Side-chain changes in a minibinder against an Asgard RNA methyltransferase

The target was the probable ribosomal RNA small subunit methyltransferase A from the Asgard group.

Target sequence: MSELIIKTRDALLQAGISPRKSLSQNFLINKDVLNRQIKYANLTEEDIVLEIGGGTGLLTEQLAKAAGKVYSIEYDRKLAQYLKRKFHSHNNVTILAGDALKLDYPKVTKFIANLPYHISSPITFRLLDHDFELAIFMYQYEFARRMVAKPRTADYSRLSANLQFQAEVEILERVPRNCFLPMPKVDSALVQIKLRKEELPISKKYYRITSRILFNTKNKFVCSVLYDYFKRIIPKEERIVFKRQLDESLSFAKSRVRELSVEDLVKTTGEIMEFLQASNQLNLLK

Starting binder sequence: MKSPEELMKMSNEELAEYLYRNFGLEEAIKVLKDFVRYVKKNTDLSFQAFDDYMQGLWEALIEYFGKDDAYEMMRIGLEVFEKSR

Folding the sequences together gives this model.
């Protein structure tokens, strides 16, 4: 612990950054957690790793020893310049100064990240746009709970349903907040993400639209939430017939949204699409 | 210009379309920031609940603003919510 604290402070000083001023970034300072991050990644010399948030380079050093190639994205210009100096002699390390939400990612086998709260959602879904074998990401514990949540639980949300549609997600361990400098307000978690290998059972576009609509009010009946959406689009004189016909098409019309598994949401998406296609109205699902 | 109260009554799709049709990107972001500040001040939403809402809005924003700009708008919205009183 004290060794990594000293190394972190030295790195920040060399980068020209005051540790006390960096309120938006928390640096992992626990050696055992760092070692377990590497173990979970299961790296070989054949692996090409993209690290999001290079920070002070402590994890980057370990990745460079274990993987064949490491790309490390760092948003902070001072830290990025420091990392370029630190790794200038490492043939297998490339520092990418920039925004992980905007940069084009190189082709990699594995992703590793320690993320701040406000980019966790957009980065996670950007990850799903890429091919990879494994991702090991550090999240706020509550966010991680939403990622793995099951139907009928308080944490079950749009995040749960959309992420689990495309990926297998598992909390590997809870990481106490005292493992970071400065100490965050809440605990973190290491999460394993693996893309599902099978073809998606239904259009990602229409699944995402359906889940967006339904999770507006997850405690309401599926039929009620869908009617609230469609009544704003369907002419008033057509609404009664439209609602009746749609409800008759829905296997889960009288289930509450929070009760629907990913499989149930896939089925519901298909039923909505089929209903709208029959009347050439699929464009209403947007 | 619609008030934040009016924006709260909109669906994700209506809000995304409103922002796109009535403003350039820079101004749309300013309107989004004001809306988010209003939500934080006038509701009891937790950050996690707001993140779930923003995920829905983000999916709609992609349709109008494209993927990169929608990501930026989501990041800004979450950041403003986190940092607001």

All structures and effects described here were predicted by computation and assessed at the binding interface, not measured.

The first variant, Q55E/R75K in the binder, was predicted to be severely damaging compared with the starting design. Q55 had rested against the target's F125 and L159, while R75 had formed a salt bridge with its D99 and lain along L101, H118 and I119. The variant could not be placed reliably on the target. Burying a charge beside F125 may have been costly, but the two changes could not be separated.

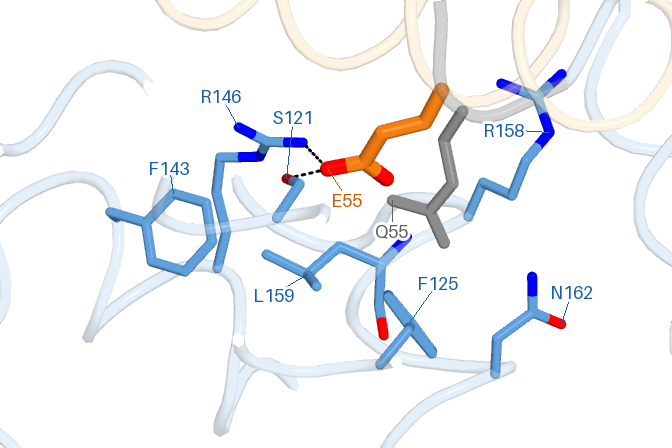
Q55E near the target's F125, R158 and L159, with the old side chain gray, the new one orange and target residues blue. These views use one predicted model apiece and draw its polar contacts as dashes; a bond that most other predictions lack is treated as absent in the text.

K67P was predicted to be damaging. The binder's K67, in helix 5, had formed a salt bridge with the target's D129, and proline made no lasting contact in its place. Losing that charge pair was the likely cost, so the starting design remained the current lead.

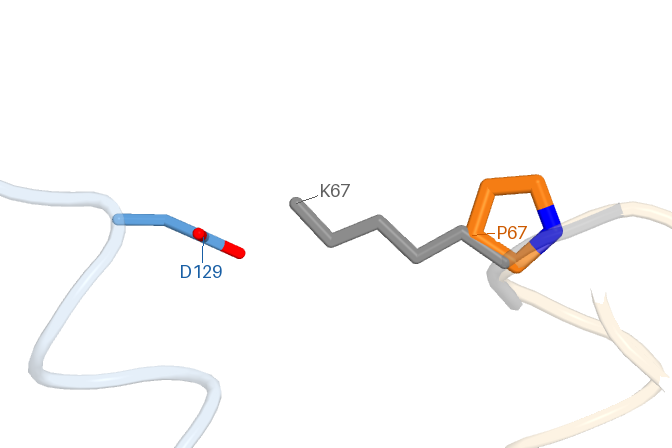
K67P and the target's D129.

For E13R/E82L, the prediction was heavily damaging. The binder's E13, in helix 2, had only grazed the target's R212 and K286, and E82 had leaned on the target's Y117. No dependable binding arrangement emerged for the variant. An arginine near those basic residues might have been repelled, though the leucine could also have contributed.

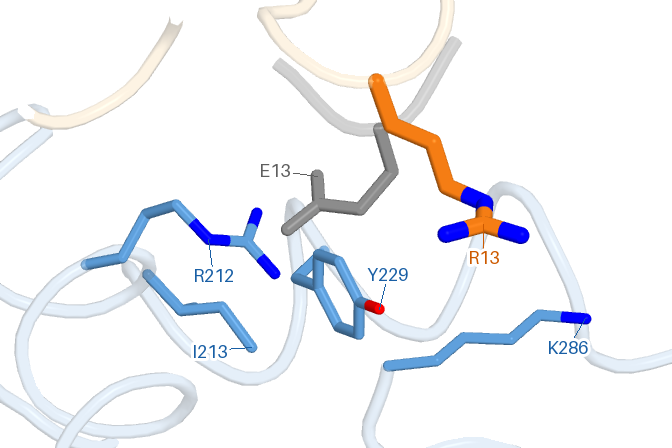
E13R near the target's R212, I213, Y229 and K286.

M74W/L78N, both in helix 5, was predicted to be advantageous. Tryptophan kept the methionine's contacts with the target's S121 and P122 and also reached F125. Asparagine stayed against the target's H118, as leucine had, and added a hydrogen bond to its backbone. Nearby, the binder's Y71 and Q55 gained contacts too. Broader aromatic packing and the new polar bond could each have helped, and the pair was carried forward as the current lead.

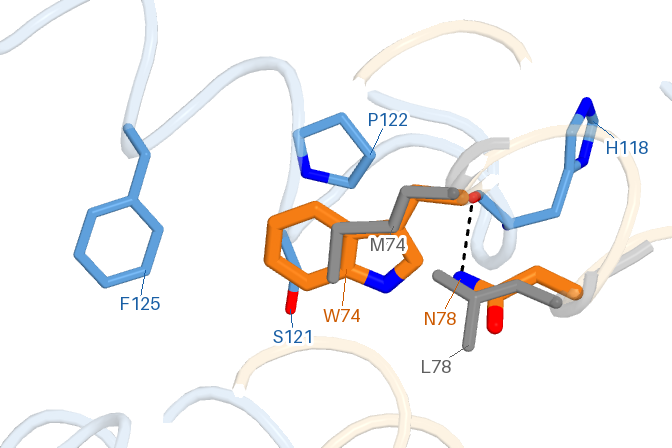
M74W/L78N with the target's H118, S121, P122 and F125.

Next came D51K, which was predicted to be strongly damaging. In helix 4, the binder's D51 had hydrogen-bonded to the target's S121 and formed a salt bridge with R146. With lysine there, the model found no convincing complex. A positive charge facing an arginine, in place of a negative one, offered a plausible explanation.

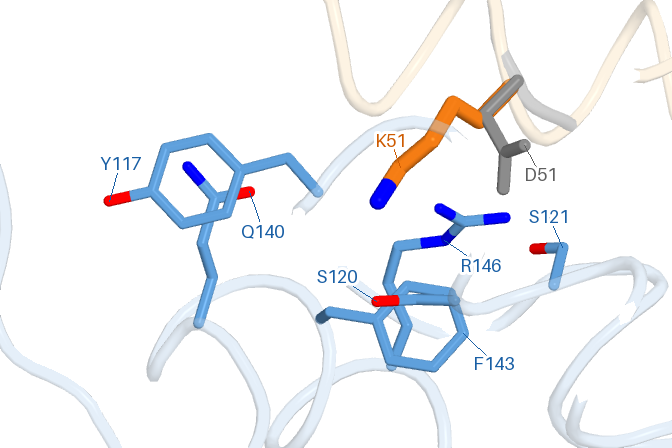
D51K laid onto the earlier design's pose, near the target's S121, F143 and R146.

The variant S11T/Q55L was predicted to be advantageous. In a binder loop, threonine settled against the target's R232, which serine had hardly reached. In helix 4, leucine gave up the glutamine's hydrogen bond to the backbone of the target's L159 but nestled against F125, R158 and L159. The binder's D52 gained hydrogen bonds to the target's S157 and the L159 backbone. Leucine seemed well suited to this largely nonpolar patch, although its share of the gain was not isolated. Both changes joined the current lead.

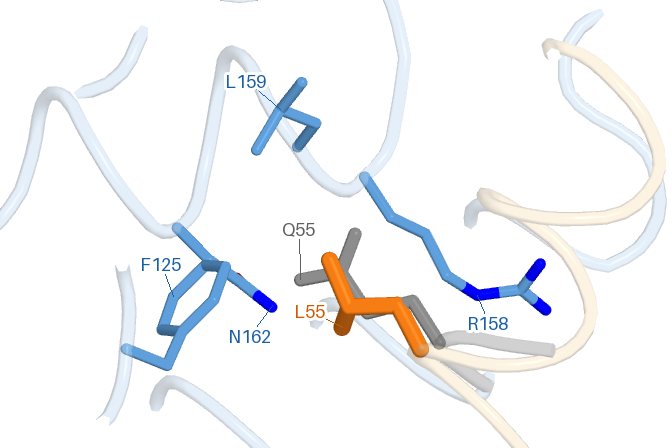
Q55L beside the target's F125, R158, L159 and N162.

D68S was predicted to be tolerated, with essentially no effect. Neither aspartate nor serine at this helix 5 position held a steady contact with the target. A salt bridge appeared elsewhere, between the binder's E13 and the target's R212, without a net benefit, and the current lead stayed as it was.

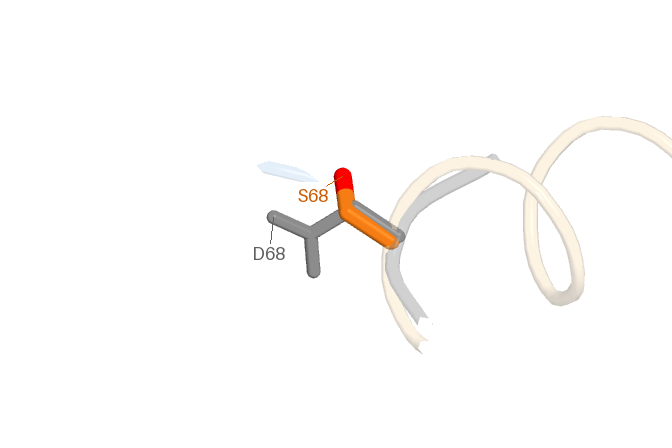
D68S, with no target residue close enough to be drawn.

With K67V, the predicted effect was damaging. Valine, like proline earlier, lost the salt bridge to the target's D129, and a new contact between the binder's F47 and the target's H118 did not compensate. Two different uncharged replacements thus pointed to the value of lysine's charge and reach. The current lead kept K67.

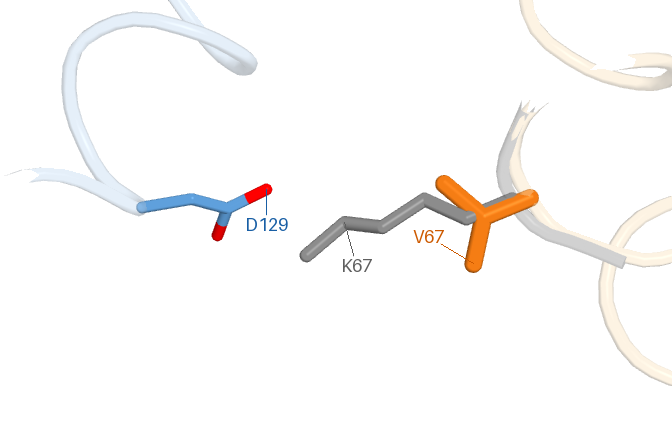
K67V and the target's D129.

Y71H/E82M was predicted to be damaging. The binder's Y71 had lain against the target's P122 and R126, with hydrogen bonds to D129 and the R126 backbone. The smaller histidine only brushed the target's L101 and P122. Methionine at binder position 82 made closer contact with the target's H118 than glutamate had, while the binder's T11 lost its hold on R232. The missing tyrosine contacts seemed the likeliest cause, though neither change was tested alone.

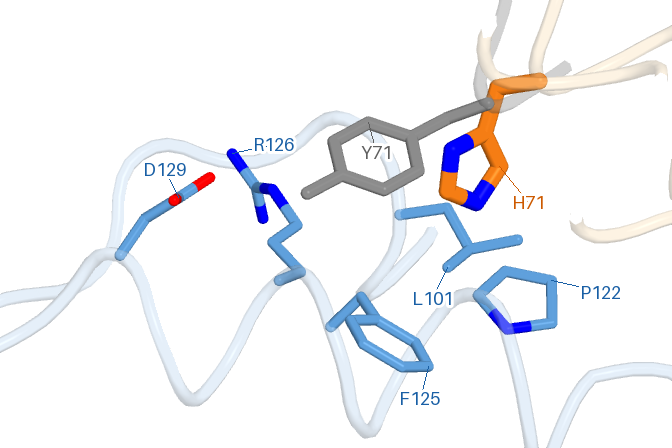
Y71H near the target's L101, P122, F125, R126 and D129.

D51V was predicted to be severely damaging. Valine could supply neither the hydrogen bond to the target's S121 nor the salt bridge to R146, and the binder's placement became uncertain. Since a neutral side chain fared badly here just as lysine had, repulsion was probably not the whole story. The aspartate's own interactions appeared to be needed.

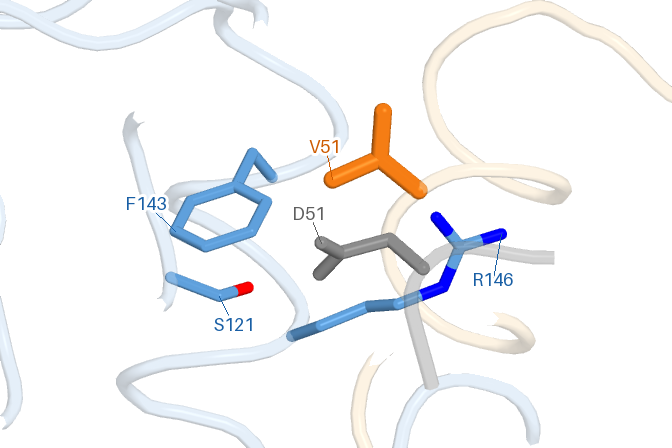
D51V near the target's S121, F143 and R146.

R75A was predicted to be advantageous. The binder's R75 had paired with the target's D99 and rested on L101 and I119, but it had also sat close to the positively charged K102. Alanine gave up the salt bridge and only skimmed that surface. The binder's E72 no longer sat near the target's like-charged D99, and paired with K102. Relief of these repulsions may have outweighed the lost contacts, which included a hydrogen bond from the binder's E79 to the target's H118. This variant became the current lead.

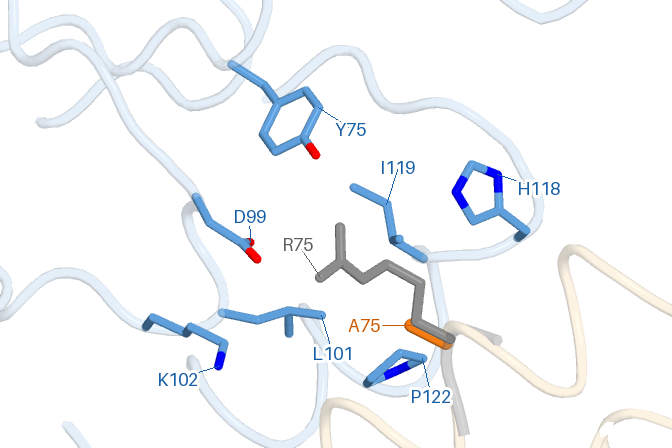
The binder's R75A near the target's D99, L101, K102, H118 and I119.

The prediction for Q48A was strongly damaging. In helix 4, the binder's Q48 had hydrogen-bonded to the target's Q140 and R146 and fitted against E142, F143 and R146. Alanine retained only some packing against R146. Trimming the side chain presumably left this site underfilled and its polar groups without a partner, and Q48 was retained.

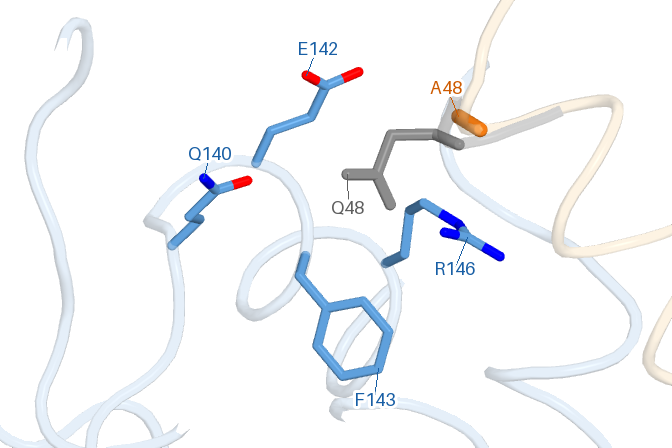
Q48A with the target's Q140, E142, F143 and R146.

G56A/E72S was predicted to be tolerated, about level with the current lead. Alanine in helix 4 pressed against the target's R158 and R212, which glycine had scarcely touched, while serine in helix 5 lost the salt bridge to the target's K102. Elsewhere, the binder's D68 paired with the target's R126, and D52 lost its hydrogen bonds to S157 and the L159 backbone. Gains and losses may have cancelled, and neither change was kept.

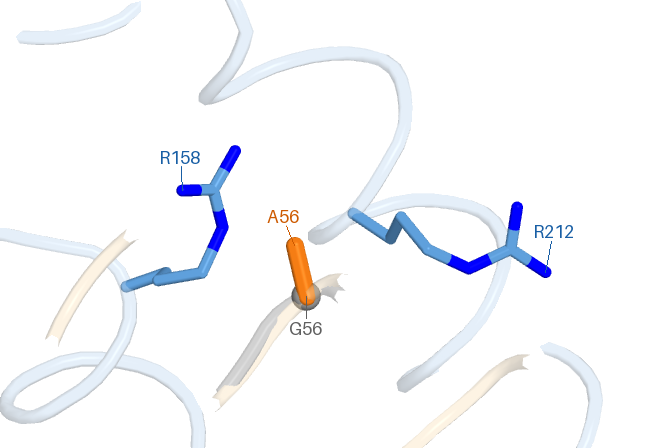
G56A beside the target's R158 and R212.

E59D was also predicted to be tolerated, with no clear gain or loss. The binder's E59 had lain against the target's R208 and I209 and formed a salt bridge with R212. The shorter aspartate lost I209 but paired with both arginines. Either acid apparently suited this basic patch, and the current lead kept glutamate.

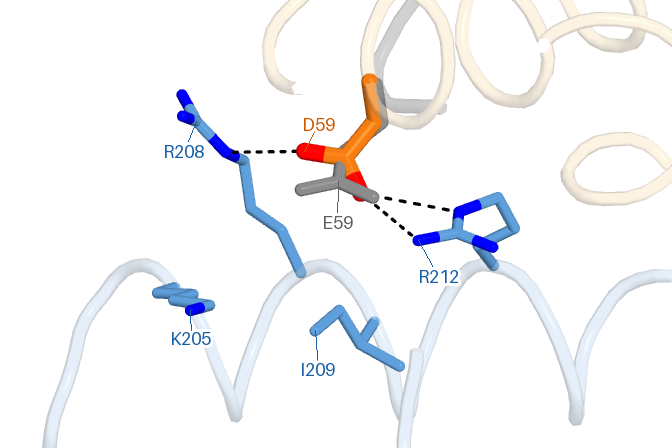
E59D near the target's K205, R208, I209 and R212.

Q48W was predicted to be tolerated, leaving the current lead in place. Tryptophan preserved the packing against the target's E142, F143 and R146, the hydrogen bond to Q140 and the binder's backbone bond to R146. It lost glutamine's side-chain bond to R146 but reached the target's Y117. Set beside the alanine result, this suggested that filling the site and reaching Q140 mattered more than having glutamine itself.

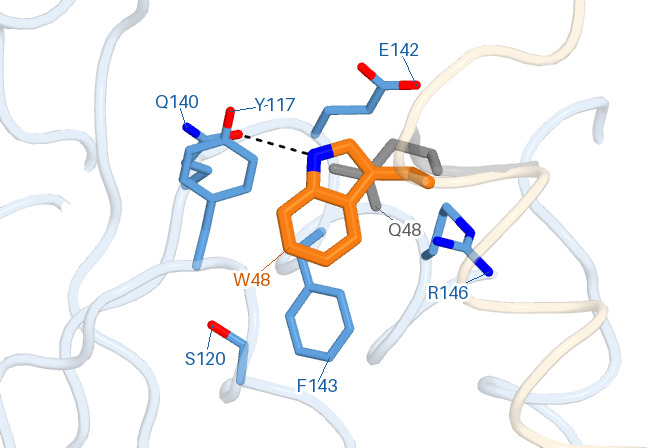
Q48W with the target's Y117, Q140, E142, F143 and R146.

The best design overall carried S11T/Q55L/M74W/R75A/L78N. It was predicted to be far better than the starting design, with a confidently modelled interface.

Final binder sequence: MKSPEELMKMTNEELAEYLYRNFGLEEAIKVLKDFVRYVKKNTDLSFQAFDDYMLGLWEALIEYFGKDDAYEMWAIGNEVFEKSR

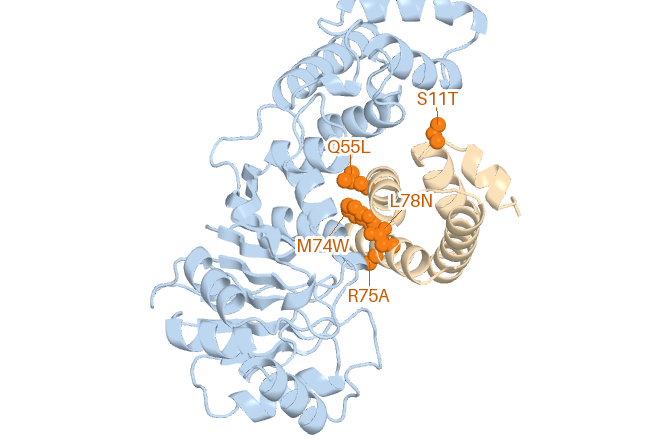
The final complex, with the target pale blue, the binder pale orange and side chains that differ from the start as orange spheres.

Taken together, the predictions favored a binder that met this target mainly with helices 4 and 5. The clearest preferences were for aspartate at binder position 51, facing the target's S121 and R146, and for a sizeable hydrogen-bonding side chain at 48, either glutamine or tryptophan, reaching Q140. The binder's D52 and an acid at 59 complemented the target's arginines, while K67 paired with its D129.

Around the target's P122 and F125, the favored design placed nonpolar and aromatic side chains, the binder's L55, W58, Y71 and W74, with N78 bonded to the backbone of the target's H118. The evidence for positions 55, 71, 74 and 78 came from paired changes, and 52 and 58 were never varied. Near the target's K102, alanine was preferred to arginine at binder position 75, even at the price of a salt bridge.

The predictions argued against removing or reversing the charge at binder position 51, shrinking 48 to alanine, or losing the charge at 67. More tentatively, they discouraged putting an acid at 55, shortening Y71, or setting positive side chains beside the target's own basic residues.